Interviewer: The target is a bacterial ArsR family transcriptional regulator.

Target sequence: MEYGDQLEDILKTLNNLFSEDDFDILSSFFKAFAHPLRLKILLILYLAKDKKICVSNLVDLLGVSQPNVSQHLFILRSAGLVECERDKNFVCYTLRSHFAERIIELLLRERKCNIETDKGD

Starting minibinder: MTIEEVYEQMLETLEELSEQIEEIKDPKIKRRAELWYKQLKRPAEAYEDFVKDVEHNGSNWSEEEIEKNKGDNQAAFAELANKLIRIIEEDN

Structure prediction before any mutation:
């Protein structure tokens, strides 16, 4: 009885926070995140801040082919992580997802903290 | 089909589904359909970006790479379109 009441409260909380559609969308979001090259793209876009990062910039920075970069950008855009803006003949990208920005900020904060701790000045 | 013709089909599909969503009677089903319609628009917009990249930077693309990306991107759109269609059909 008491254990069943605790499980019911957990389920009630879960259902108040998330629909089934929310889980499908979250799954697609994390699938788009989960690739080494896409993680690098997201980090580059975050670190660029207000600067435009176009497909050619990513090709140069990452050392991979334009079709390869373009396919990864398609995946990121389809999942809502980035958005695209035309600048004449260039296709440029920025981070769109506030949630992705938070994940990236957490990642960078942890890495910067480790670097600062190791320096010992 | 050319990459441009695929994009035109995506736009036609979006228009047809938008009209079907307007006809949904159950407000819960309508809200779900509107959510997934927004999700479906994203790969269509990303596909437009792909088309324009090939147009402007075609020398960086082989025909095989174009065909592979066309197929993969078309399949990604179709998967979400089918999800939305199934949601709309729940209004019966």
């Amino acid at each position: 009885m008491e254990y069943g009441d605790q499980l019911e409260d957990i389920l009630k909380t879960l259902n108040n926070l998330f629909s089934e559609d929310d889980f499908d969308i979250l799954s697609s979001f994390f699938k788009a995140f989960a690739h080494p090259l896409r993680l690098k793209i997201l980090l580059i876009l975050y670190l660029a801040k207000d600067k435009k990062i176009c497909v050619s910039n990513l090709v140069d920075l990452l050392g991979v082919s334009q079709p390869n970069v373009s396919q990864h950008l398609f995946i990121l855009r389809s999942a809502g992580l980035v958005e695209c803006e035309r600048d004449k003949n260039f296709v440029c990208y920025t981070l769109r997802s506030h949630f992705a920005e938070r994940i990236i900020e957490l990642l960078l904060r942890e890495r910067k903290c480790n670097i600062e701790t190791d320096k010992g000045d | 089909m050319t990459i441009e013709e695929v994009y035109e089909q995506m736009l036609e599909t979006l228009e047809e589904l938008s009209e079907q969503i307007e006809e949904i009677k159950d407000p819960k089903i309508k809200r779900r359909a509107e959510l997934w319609y927004k999700q479906l628009k994203r790969p269509a917009e990303a596909y437009e970006d792909f088309v324009k990249d090939v147009e402007h930077n075609g020398s960086n693309w082989s025909e095989e790479e174009i065909e592979k990306n066309k197929g993969d991107n078309q399949a990604a759109f179709a998967e979400l379109a089918n999800k939305l269609i199934r949601i709309i059909e729940e209004d019966n």

All structures and binding effects discussed here, however plausible, are computed rather than measured.

The first edit is Lys52Phe, in the binder's second helix, where the lysine lies against the target's Arg86. Is it harmful or helpful to the complex?

Designer: Helpful, by prediction. Phe52 rests on the target's Arg86, Asn89 and Val91, while binder Asn57 leaves target Gln66 to hydrogen-bond with the Asn89 backbone. Replacing repulsion between positive charges with a ring that packs probably explains the gain. The edit joins the parent sequence.

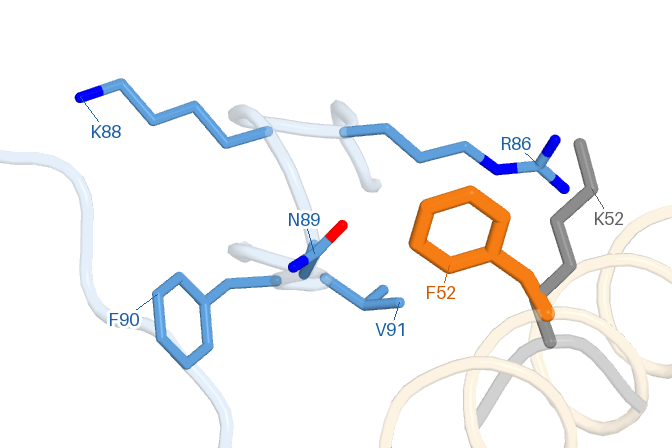
Lys52Phe beside target Arg86, Asn89 and Val91, with the old side chain gray, the new one orange and target residues blue. In every panel, a dashed line is a polar contact in that particular model; a bond that most other predictions lack is treated as absent in the text.

Interviewer: Binder Glu65, in the third helix, touches target Pro67. After Glu65Lys, does the binder attach better?

Designer: No, it is predicted to attach less well. Lysine still touches Pro67, so the contacts don't explain the loss, though the reversed charge may matter. Glu65 stays.

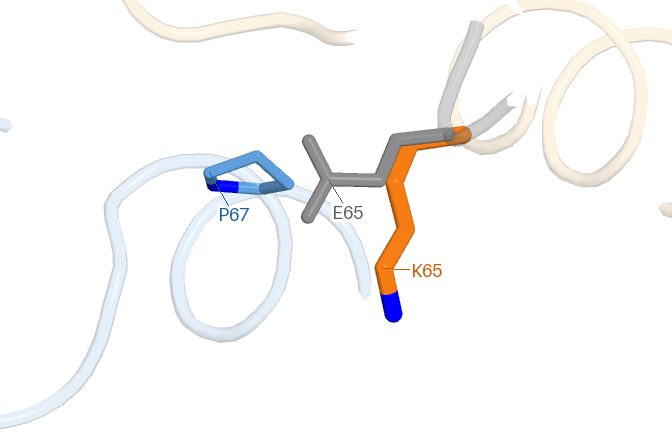
Glu65Lys beside target Pro67.

Interviewer: Glu34, in the binder's second helix, has no lasting target contact. True or false: with Glu34Lys, the design no longer binds as well as the parent sequence.

Designer: False; predicted binding is about the same. Lysine finds no steady partner either, which probably explains the tolerance. The edit is not kept.

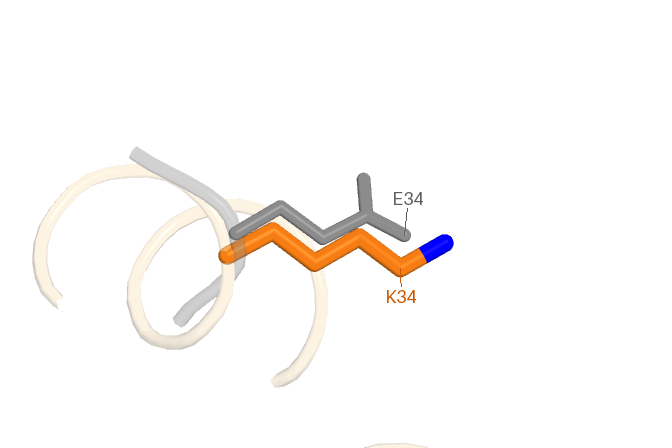
Glu34Lys, with no target residue near enough to draw.

Interviewer: Arg32, in the same helix, forms a salt bridge with target Asp21. Should I prioritize Arg32His when choosing binders to make?

Designer: No, keep arginine; predicted binding falls sharply. The design has no reliable placement on the target. Histidine is shorter and mostly neutral, so it probably cannot sustain the bridge.

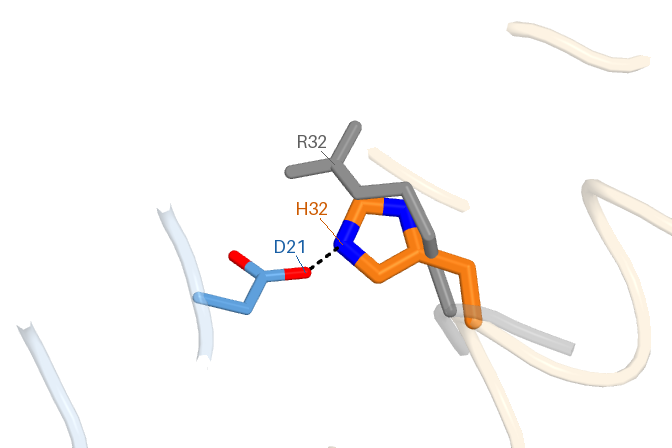
Arg32His beside target Asp21.

Interviewer: Back at binder Glu65, which leans on target Pro67, is Glu65Phe a gain-of-affinity edit?

Designer: No, it reduces predicted affinity. The ring meets target Gln71 instead. Binder Asp53 loses its hydrogen bonds to target Gln66 and Ser70, and binder Trp61 leaves Pro67. The ring seems to unsettle its neighborhood, so the parent sequence stands.

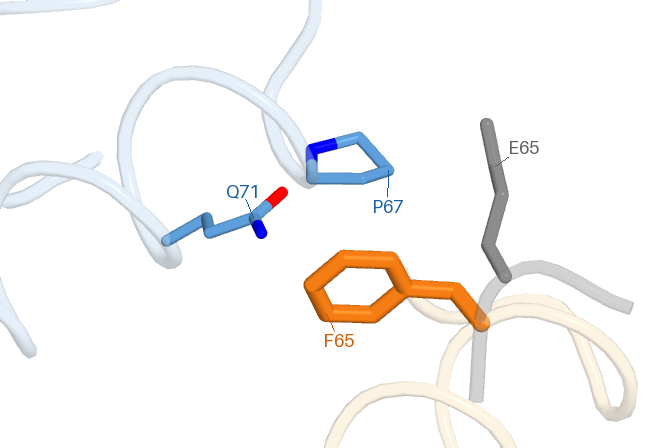
Glu65Phe with target Pro67 and Gln71.

Interviewer: Ala46, in the binder's second helix, nestles against target Phe74 and Arg77. Summarise the binding consequence of Ala46Gln.

Designer: Greatly reduced binding, in the prediction. No convincing bound arrangement emerges. Alanine's methyl group probably fills a space too tight for glutamine, and Ala46 stays.

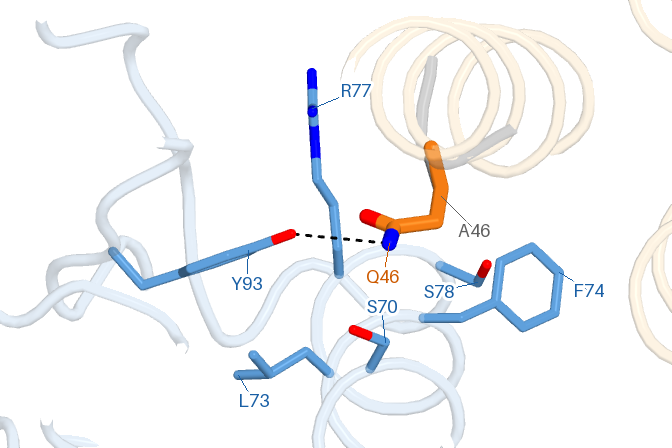
Ala46Gln among target residues including Phe74, Arg77 and Ser78.

Interviewer: Ala76, in the binder's third helix, only grazes target Phe74. Does Ala76Leu help or harm the complex?

Designer: Neither; it is predicted to be roughly neutral. Leucine reaches the target's Phe74 and Ser78, but the added contact brings no clear benefit. The parent sequence keeps alanine.

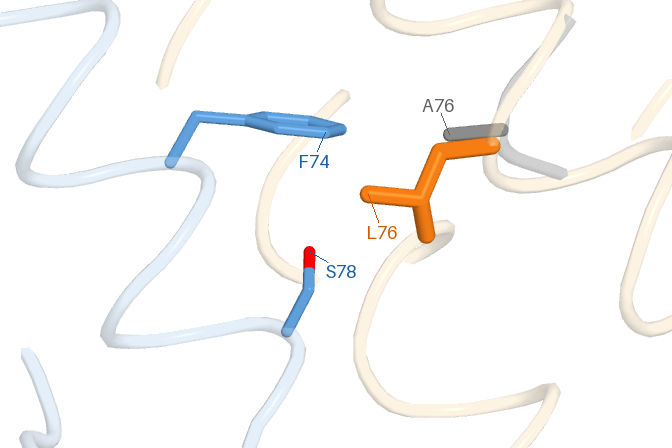
Ala76Leu beside target Phe74 and Ser78.

Interviewer: Asp49, in the binder's second helix, makes salt bridges with target Arg77 and Arg86 and touches Cys84. Does Asp49Lys make the binder attach better?

Designer: No, it is expected to attach far less well. The complex cannot be modelled with confidence. A positive charge between two arginines probably turns attraction into repulsion. Asp49 stays.

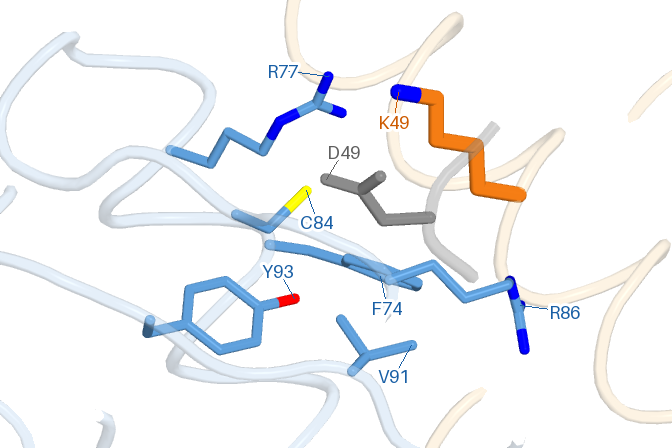
Asp49Lys among target residues including Arg77, Cys84 and Arg86.

Interviewer: Trp61, in the loop between the binder's second and third helices, covers target Pro67 and Ser70. True or false: Trp61Val binds less well than the parent sequence.

Designer: True, and the predicted loss is large. No dependable binding position is found. Valine is probably too short to cover that surface, so the edit is dropped.

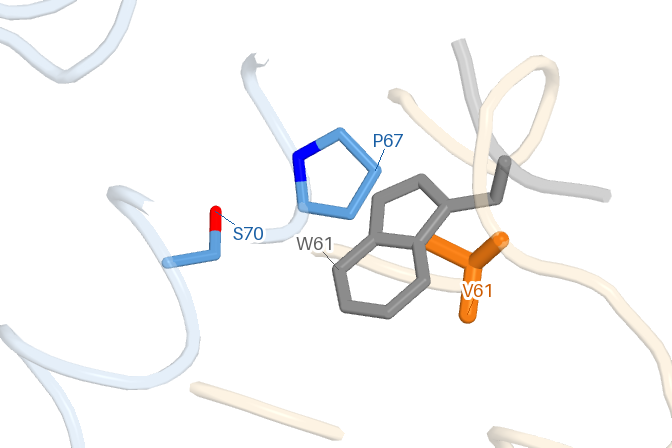
Trp61Val beside target Pro67 and Ser70.

Interviewer: His56, in the binder's second helix, touches Asn89 in a target loop. Does His56Asn deserve priority?

Designer: Not particularly; predicted binding is essentially unchanged. Asparagine keeps that contact, suggesting the ring is dispensable. The parent sequence retains histidine.

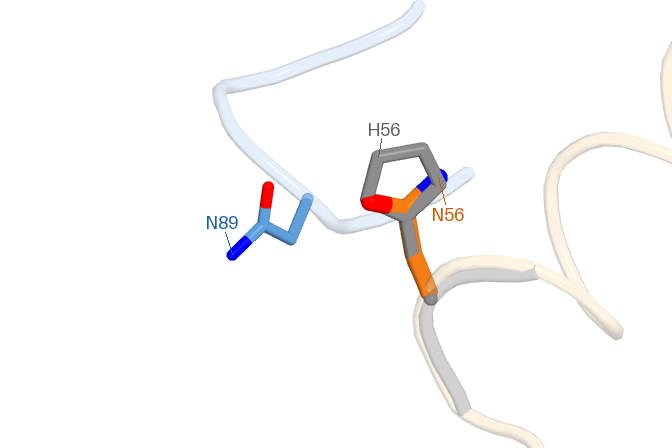
His56Asn beside target Asn89.

Interviewer: Asn69, in the binder's third helix, just brushes target Pro67 and Gln71. Does Asn69Gln gain affinity?

Designer: Yes, predicted affinity improves greatly. Gln69 hydrogen-bonds to target Ser70 and lies against both Ser70 and Gln71. Binder Asp53 gives up its own bond to Ser70, while binder Pro43 and Ala76 settle against target Phe74. The extra methylene probably brings the amide within reach of its partner. Gln69 joins Phe52 in the parent sequence.

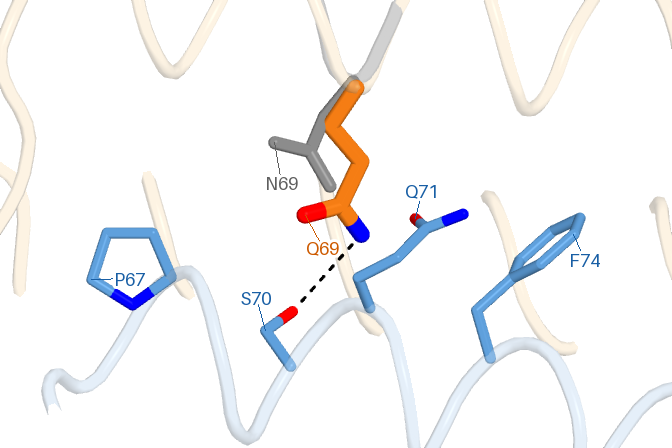
Asn69Gln with target Pro67, Ser70, Gln71 and Phe74.

Interviewer: One turn along, binder Asn73 hydrogen-bonds to target Gln71 and touches Phe74. Sum up what Asn73Phe does to binding.

Designer: Reduced binding is predicted. The ring touches Phe74 but cannot make the hydrogen bond. Packing shifts elsewhere too: for example, binder Phe50 gains contact with Phe74, while binder Pro43 leaves target Phe74 and Ser78. The new contacts apparently do not repay the losses, so Asn73 stays.

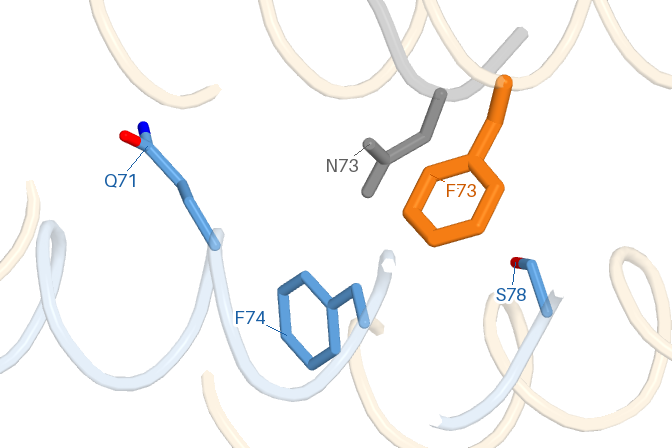
Asn73Phe with target Gln71, Phe74 and Ser78.

Interviewer: Leu35, in the binder's second helix, rests on target Asp21 and Ile25. Is Leu35Ala harmful or helpful?

Designer: Harmful, by prediction. Alanine holds no steady target contact, although binder Arg32 gains packing against Asp21. Leucine's nonpolar reach toward Ile25 probably matters, and it is retained.

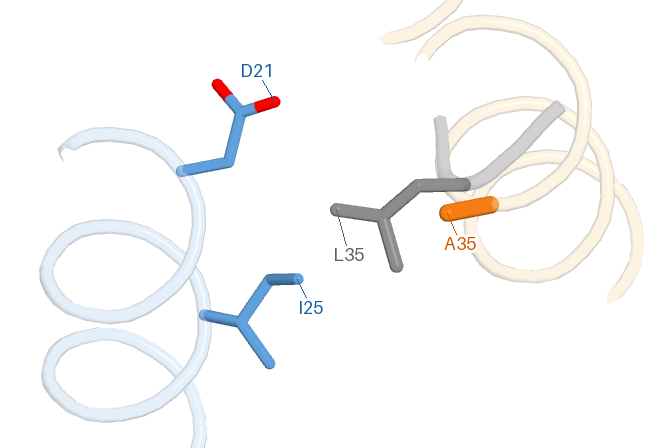
Leu35Ala beside target Asp21 and Ile25.

Interviewer: Glu48, in the same binder helix, has a backbone hydrogen bond to target Arg86. Is attachment better after Glu48Tyr?

Designer: No, it is predicted to be about as before. Tyrosine lies against Arg86 and the hydrogen bond is gone, perhaps an even trade. Glu48 stays.

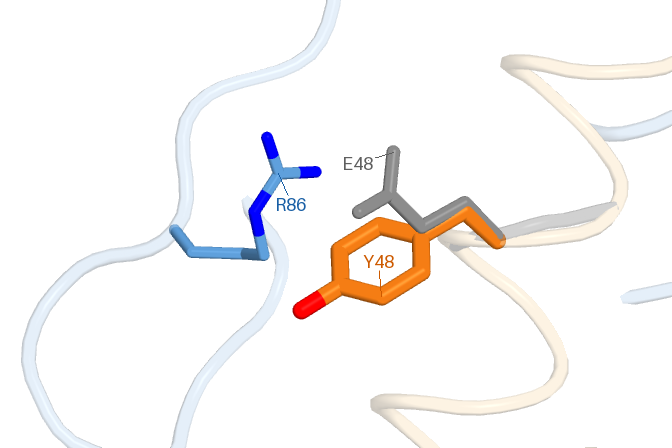
Glu48Tyr beside target Arg86.

Interviewer: Return to the binder's loop residue Trp61, over target Pro67 and Ser70. True or false: with Trp61Tyr, binding falls below that of the parent sequence.

Designer: False; it is predicted to bind better. Tyrosine keeps both contacts, reaches target Gln66 and hydrogen-bonds to Ser70. Taken with the valine result, this suggests the site suits an aromatic ring, especially one with a hydroxyl. Tyr61 enters the parent sequence.

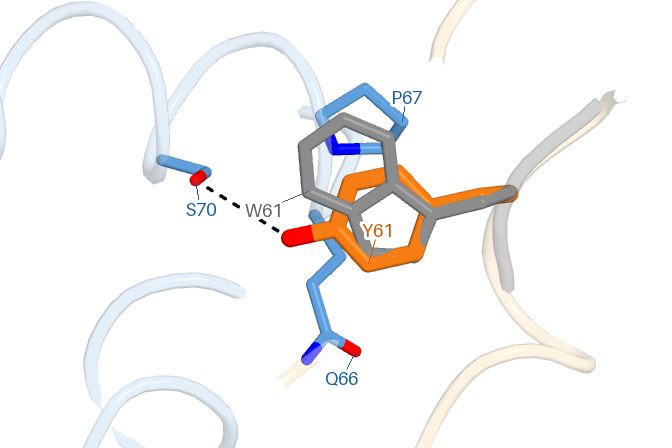
Trp61Tyr with target Gln66, Pro67 and Ser70.

Interviewer: Binder Gln69 hydrogen-bonds to target Ser70 and also touches Gln71. Should I prioritize Gln69Glu?

Designer: No, deprioritize it; predicted binding falls steeply. Glutamate only skims the target's Ser70, Gln71 and Phe74. Binder Tyr61 loses its packing against target Gln66 and Ser70, though binder Arg42 gains a hydrogen bond to the backbone of target Ala79. Glutamate matches glutamine's length, so the likely trouble is burying a charge or losing a hydrogen-bond donor. Gln69 stays.

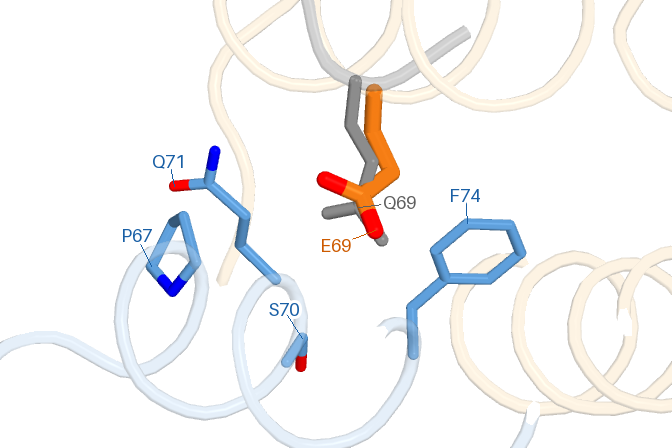
Gln69Glu with target Pro67, Ser70, Gln71 and Phe74.

Interviewer: Binder Glu65 still sits against target Pro67. Is Glu65Tyr a gain-of-affinity edit?

Designer: No, it greatly reduces predicted affinity. Tyrosine keeps the Pro67 contact, but other contacts rearrange. Despite some gains, binder Asp53 loses its bond to target Gln66, and binder Pro43 leaves target Phe74 and Ser78. Lysine, phenylalanine and tyrosine all remove a negative charge, which may be the common cause, although no salt bridge to the target supports that idea. Glutamate is kept.

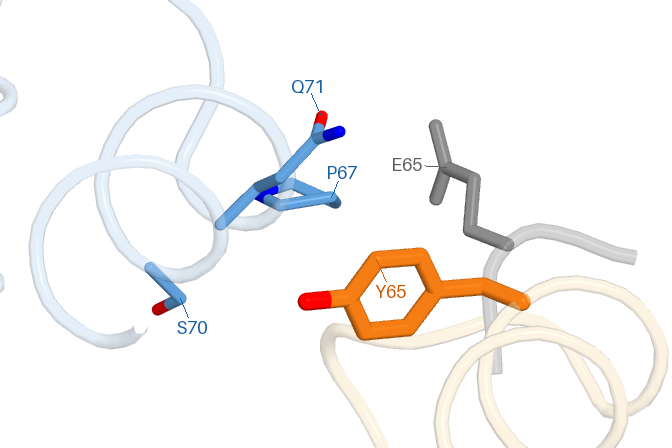
Glu65Tyr with target Pro67, Ser70 and Gln71.

Interviewer: Binder Asp49 pairs with target Arg77 and Arg86 and touches Cys84. Summarise the consequence of Asp49Gln.

Designer: Reduced predicted binding. Glutamine touches target Cys84 and Val91 but forms neither salt bridge. Among other shifts, binder Glu48 pairs with Arg86, perhaps softening the loss. A neutral residue costs less here than lysine does, suggesting that the negative charge matters. Asp49 stays.

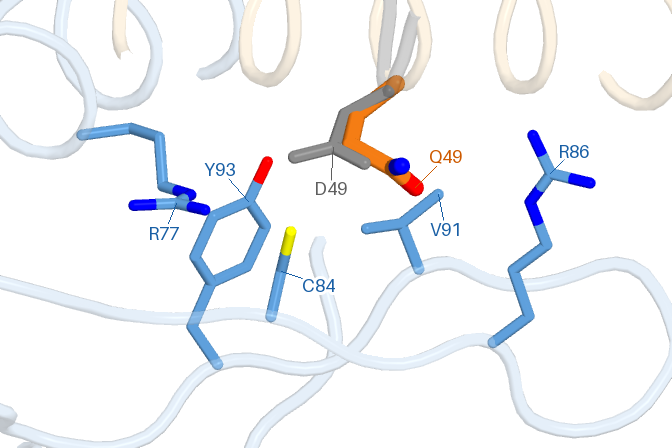
Asp49Gln among target residues including Arg77, Cys84, Arg86 and Val91.

Interviewer: Which design comes out best overall?

Designer: Lys52Phe/Trp61Tyr/Asn69Gln, which is predicted to bind far better than the starting minibinder.

Its sequence is: MTIEEVYEQMLETLEELSEQIEEIKDPKIKRRAELWYKQLKRPAEAYEDFVFDVEHNGSNYSEEEIEKQKGDNQAAFAELANKLIRIIEEDN

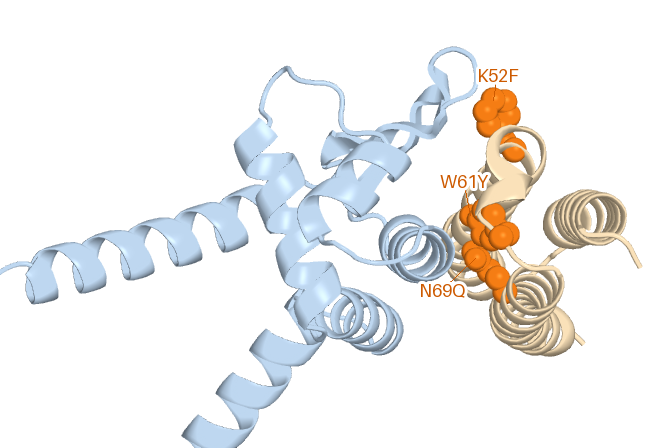
The whole final complex, with the target pale blue, the binder pale orange and the Lys52Phe/Trp61Tyr/Asn69Gln side chains as orange spheres.

Interviewer: What does this target want from a binder?

Designer: Along the binder's second helix, the predictions favor complementary charges and a close fit: Arg32 facing target Asp21, Leu35 against target Ile25, and Asp49 between target Arg77 and Arg86. They favor a small alanine at 46 against target Phe74, and an uncharged ring at 52 over target Arg86, Asn89 and Val91.

Around the target's Ser70 and Gln71, they favor neutral hydrogen-bonding side chains with enough reach, namely the binder's Tyr61 and Gln69, with Asn73 retained nearby. Binder Glu65 is also preferred, for less certain reasons.

The edits tried at binder positions 34, 48, 56 and 76 make little predicted difference. The predictions argue against positive charge at 49 or 52, losing the salt bridges at 32 or 49, bulk at 46, short side chains at 35 or 61, an acid at 69, and aromatic rings at 65 or 73.